Biochemist: The target is a DUF4283 domain-containing protein from Fagaceae.

Its sequence is: MEKNSLVNTGLVGKLLSDRVINKNVIKAIILKAWRTSKSVQIVDLKENIFFFKFACEGDKKRILELGPWNIEGFPLILKRWHQNLSIEDMDFSSIPIWI

The starting minibinder is: MKRIEVPVSDLKIFNKLLKKFKAENGDFKRYSDKEALDKIVKIAEKNDLDDFSEPTRSAFLEAARSLSSGSSSSSSSRDSRFLRFFIRFLFRIQ

Here is the predicted structure of the unmutated complex.
């Protein structure tokens, strides 16, 4: 069964900034820092919340496991996207660290 | 591979330690990552670790124990990932 949804290859990211930062600047810095093998589509969801659609699972796993990311001095918290999960239900009160 | 969850509220504590580090030692770029971590651990030991949540405090203390034991570069990957997070994120070495 093929899934035709962003959630299969996506992560939701929240930049924990207490100030508004230009979205295009944030996106450019993120893409430069990540250096993924394939392109990443970035969709704006809310202020400081983005959906990252990866072209392959390998890039997604690498970016998630190398987190958390520091973007312009602020943490970028990445969470896996799952079916039936709304953005409002996602918990950004903690930072996952893989050890 | 194990995952821990660090509460965002702990970031205030890390930022406080960074400010104290700069006051006592200057710019972190003057030091290797290992030297900088050793100094920040000593600052934290002077300044009550009780403000950390339990998962964060345990990870910090484990990293400090590994560092003070004089372990070679072959320290566990668990310690290395926590140290990488601490150095890269909190000291803004990236």

Structural biologist: All structures and binding effects here are computed predictions, not experimental findings.

Biochemist: In the model, does I to N at binder position 93 tighten or loosen the complex?

Structural biologist: Neither, so the starting design remains the incumbent. In this loop, I93 has no stable contact, and N93 only grazes target N70 and G73. Binder R81 also loses its packing against target W98 and I99.

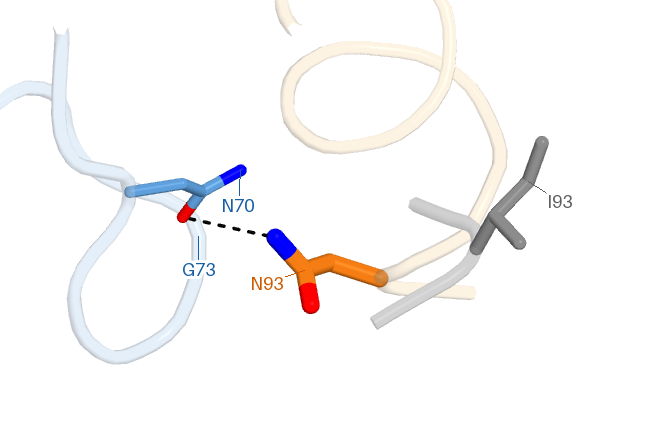
I to N at position 93, old binder overlaid on the new pose, with the old side chain gray, the new orange, and target N70 and G73 blue. Throughout, dashed lines are the polar contacts of just the one model drawn; the text follows the consensus of the predictions, so the two can differ.

Biochemist: Is the design with V to I at position 6 predicted to bind worse than the incumbent?

Structural biologist: No, it is about equivalent, and V6 stays. Either residue in this strand forms a backbone hydrogen bond with target I95 and rests against target I97.

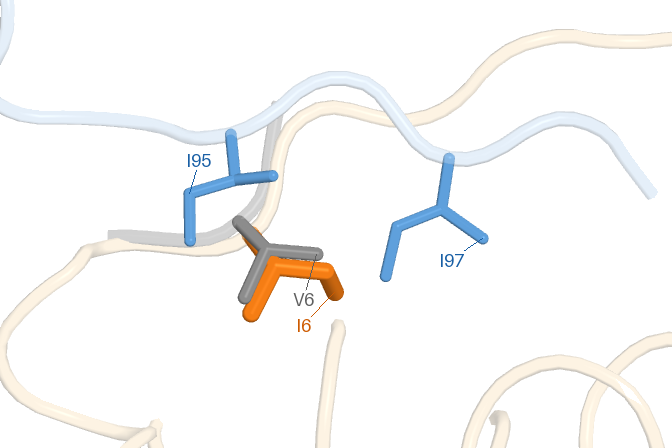
V to I at position 6, with target I95 and I97.

Biochemist: Is predicted binding impaired by E to S at position 5?

Structural biologist: Yes, impaired. On the strand, E5 forms a salt bridge with target K79, hydrogen-bonds to S94 and lies against P96. Serine may be too short to span that surface, but this design cannot be placed reliably, so its contacts are unknown.

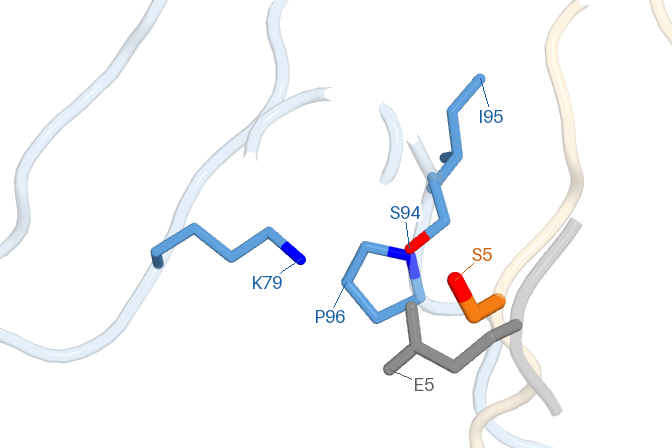
E to S at position 5, overlaid on the earlier pose, with target K79, S94 and P96.

Biochemist: Together, do P to T at position 7 and R to Q at position 92 weaken or strengthen the modelled association?

Structural biologist: They strengthen it greatly, and both enter the incumbent. Strand position 7 only brushes target S93 and S94 either way. In the loop, R92 skims target N70 and G73, whereas Q92 sits against N70 and hydrogen-bonds to its backbone. Binder N15 also gains a hydrogen bond to N70, binder L11 shifts from target I95 to P68, and binder V6 picks up packing against I95. The new hydrogen bonds may explain the gain, but neither swap can be credited alone.

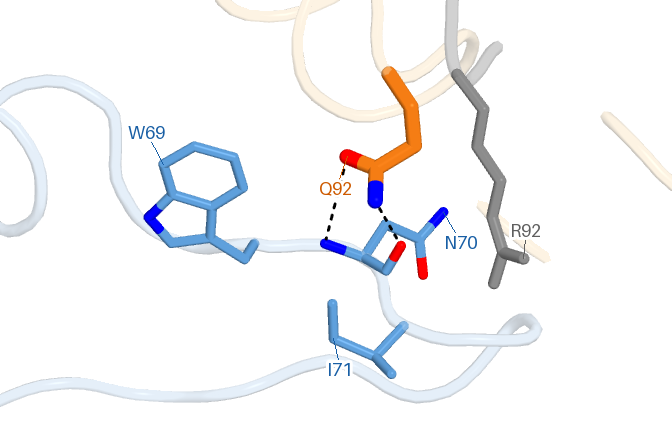
R to Q at position 92, old binder overlaid on the new pose, with target W69, N70 and I71.

Biochemist: Does F to Y at position 89 tighten or loosen the computed complex?

Structural biologist: It tightens it, and Y89 is carried forward. Both rings reach from a helix to target P68, W69 and N70. Tyrosine gives up the P75 contact and a backbone hydrogen bond to N70, while binder L11 gains target I77 and binder V6 loses its I95 packing. These mixed changes don't clearly explain the improvement.

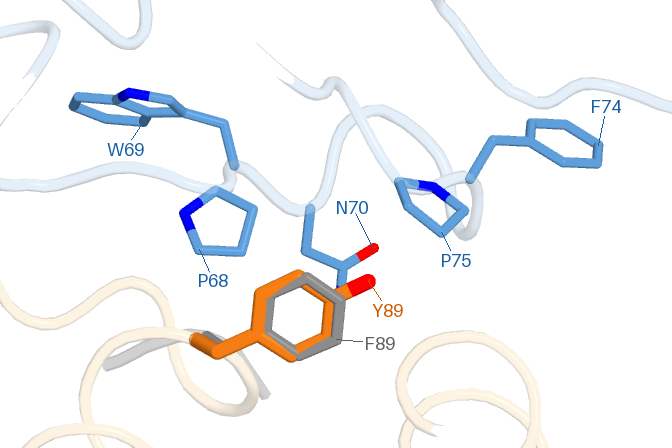
F to Y at position 89, with target P68, W69, N70 and P75.

Biochemist: With K to N at position 12, is binding expected to be worse than the incumbent's?

Structural biologist: No, about the same, so K12 stays. This helical lysine leans on target P75, which the shorter asparagine hardly reaches. That contact appears dispensable.

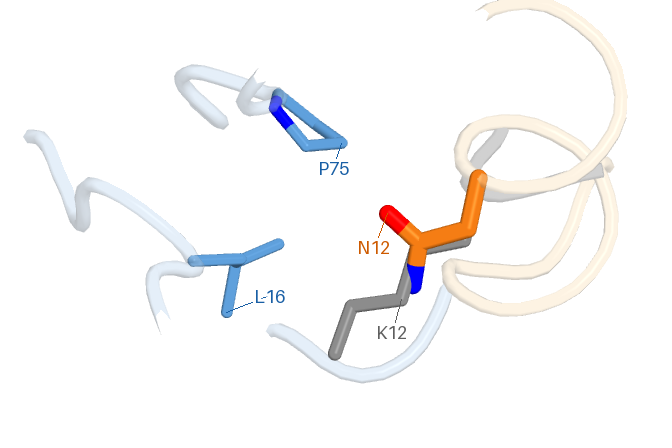
K to N at position 12, with target L16 and P75.

Biochemist: Is modelled binding impaired by V to Y at position 6?

Structural biologist: Yes, severely. V6 pairs with the backbone of target I95 and nestles against I97, while the tyrosine design has no dependable pose. A bulky ring plausibly doesn't fit where the strands meet.

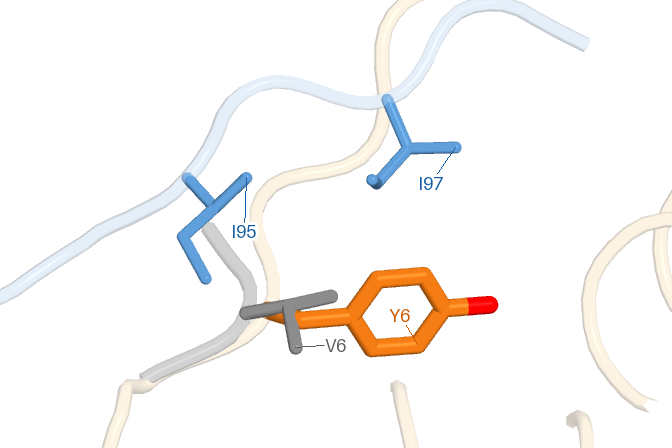
V to Y at position 6, with target I95 and I97.

Biochemist: Does A to K at position 23 weaken or strengthen the predicted association?

Structural biologist: It does neither, and A23 stays. Neither residue at this helical position makes lasting contact with the target.

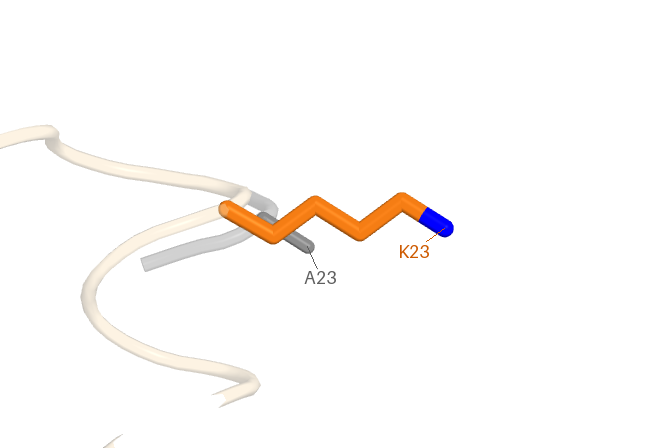
A to K at position 23, with no target residue near enough to draw.

Biochemist: In the model, does Y to M at position 89 tighten or loosen the complex?

Structural biologist: It loosens it greatly. Tyrosine covers target P68, W69 and N70, but methionine only grazes P68 and N70, and binder L11 loses target P68 and I77. This patch seems to need a broad aromatic face that a flexible chain cannot supply.

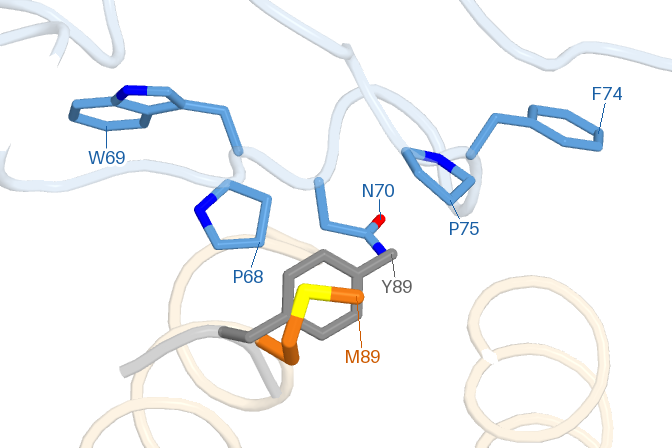
Y to M at position 89, with target P68, W69 and N70.

Biochemist: Is the design with E to V at position 5 and N to K at position 15 predicted to bind worse than the incumbent?

Structural biologist: Yes, far worse. V5 loses glutamate's hydrogen bond to target S94 and scarcely meets P96. On the helix, K15 keeps asparagine's hydrogen bond to the backbone of target G73 but drops the one to N70. Binder R88 also loses its bond to the backbone of target G67. Either swap, or both, could be responsible.

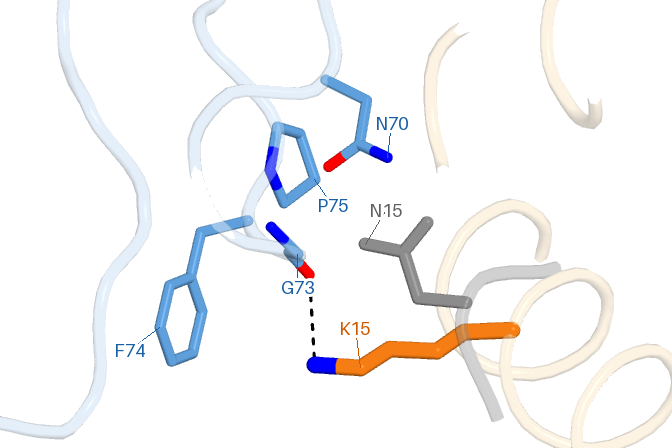
N to K at position 15, with target N70 and G73.

Biochemist: Is computed binding impaired by F to E at position 85?

Structural biologist: Yes, heavily. F85 extends from its helix onto target P68 and I97, whereas glutamate holds no stable contact. A charged group is probably a poor partner for those nonpolar side chains.

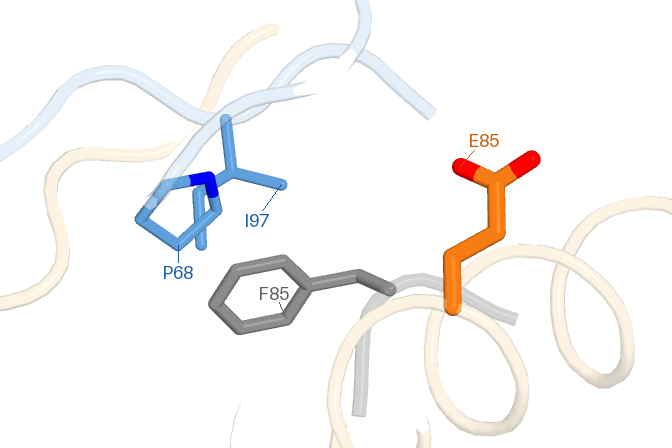
F to E at position 85, with target P68 and I97.

Biochemist: Does F to L at position 85 weaken or strengthen the modelled association?

Structural biologist: It weakens it sharply, so F85 stays. Leucine keeps target I97 but loses P68, and binder R88 loses a hydrogen bond to the backbone of target L66. Being hydrophobic seems insufficient without the ring's reach.

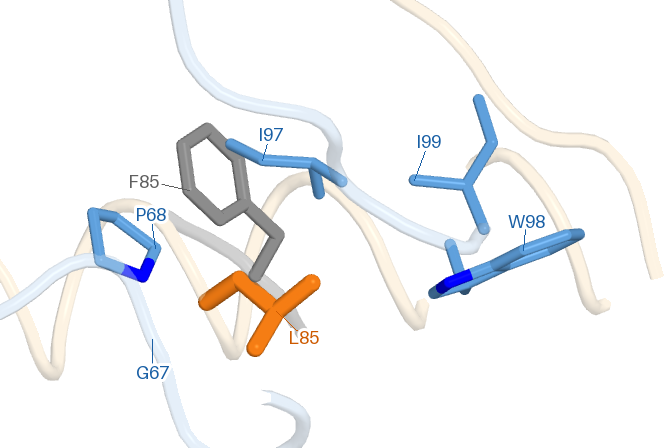
F to L at position 85, with target P68 and I97.

Biochemist: On the current incumbent, does I to N at position 93 tighten or loosen the predicted complex?

Structural biologist: It tightens it, and N93 is kept. Where isoleucine has no steady partner, asparagine now meets target A33 and hydrogen-bonds to the backbone of N70. Binder Q92 gains a bond to the backbone of target L66. This swap is neutral in the starting design, so its benefit seems to depend on the intervening changes.

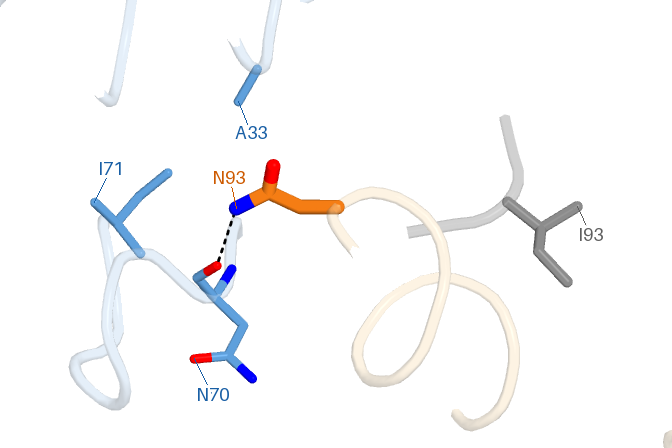
I to N at position 93, old binder overlaid on the new pose, with target A33, N70 and I71.

Biochemist: With V to I at position 6, is binding expected to be worse than this incumbent's?

Structural biologist: Yes, far worse, although the starting design tolerates it. I6 keeps valine's contacts with target I95 and I97, so these don't explain the drop. Elsewhere, binder L11, Q92 and N93 lose target I77, L66 and A33, respectively. Perhaps the extra bulk shifts a binder that now has less room to adjust.

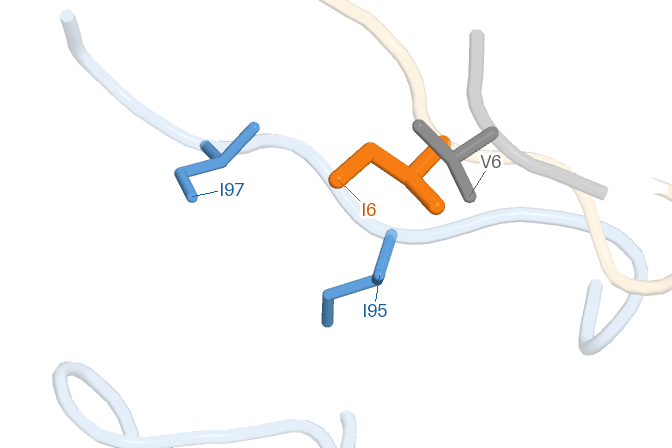
V to I at position 6, with target I95 and I97.

Biochemist: Is predicted binding impaired by E to M at position 5?

Structural biologist: No, it's preserved, and E5 stays. Methionine lacks the hydrogen bond to target S94 but lies along S94, I95 and P96. Set beside the serine and valine designs, this suggests that length matters more than charge.

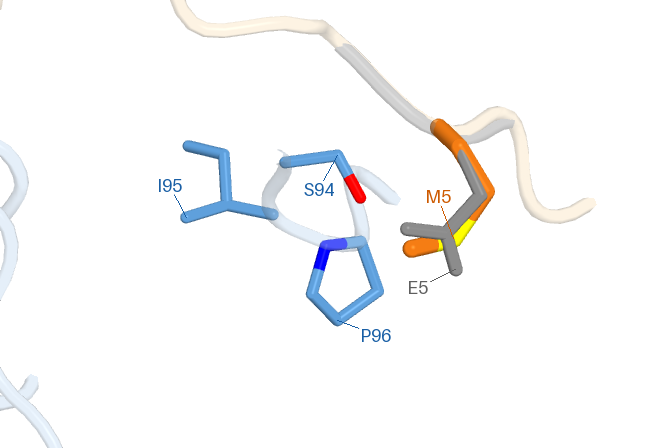
E to M at position 5, with target S94, I95 and P96.

Biochemist: Does F to E at position 82 weaken or strengthen the computed association?

Structural biologist: It weakens it greatly. Both residues contact target I99 from the helix, but binder L11, K12 and Q92 lose target I77, P75 and L66, respectively. A charge beside nonpolar I99 may be costly, or it may disturb the binder's own packing.

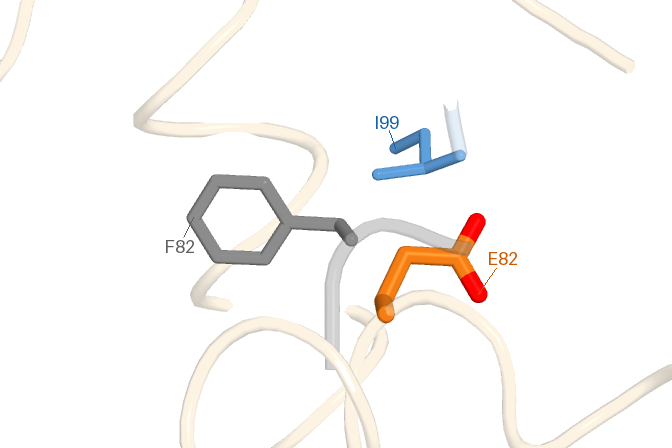
F to E at position 82, with target I99.

Biochemist: Which design comes out best overall?

Structural biologist: The one carrying T7, Y89, Q92 and N93, which is predicted to bind far better than the start.

Its sequence is: MKRIEVTVSDLKIFNKLLKKFKAENGDFKRYSDKEALDKIVKIAEKNDLDDFSEPTRSAFLEAARSLSSGSSSSSSSRDSRFLRFFIRYLFQNQ

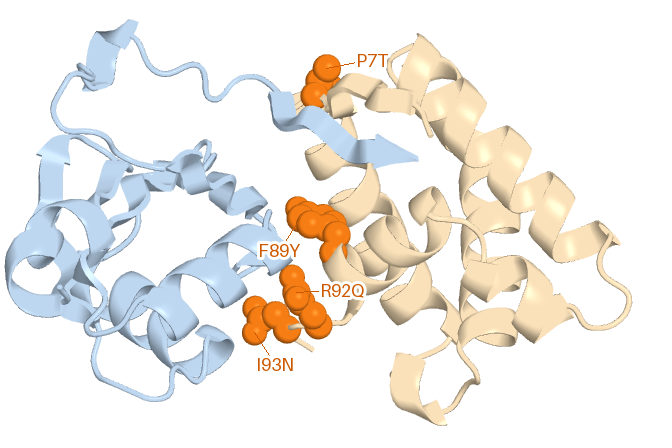
The final complex, with the target pale blue, the binder pale orange, and side chains that differ from the start as orange spheres.

Biochemist: What does this target want from a binder?

Structural biologist: The predictions favor a binder strand whose positions 2, 4 and 6 pair with the backbone of target I99, I97 and I95. Position 6 suits compact valine, and position 5 a long side chain, either E or M.

Alongside that strand, they favor helical aromatics: F82 against target I99, F85 across P68 and I97, and Y89 over P68, W69 and N70. Binder L11 adds nonpolar packing, while the amide residues N15, Q92 and N93 hydrogen-bond around target L66, N70 and G73, though only N93's benefit is isolated.

They argue against serine at binder position 5, extra bulk at 6, negative charge at 82 or 85, and giving up the ring at 85 or 89.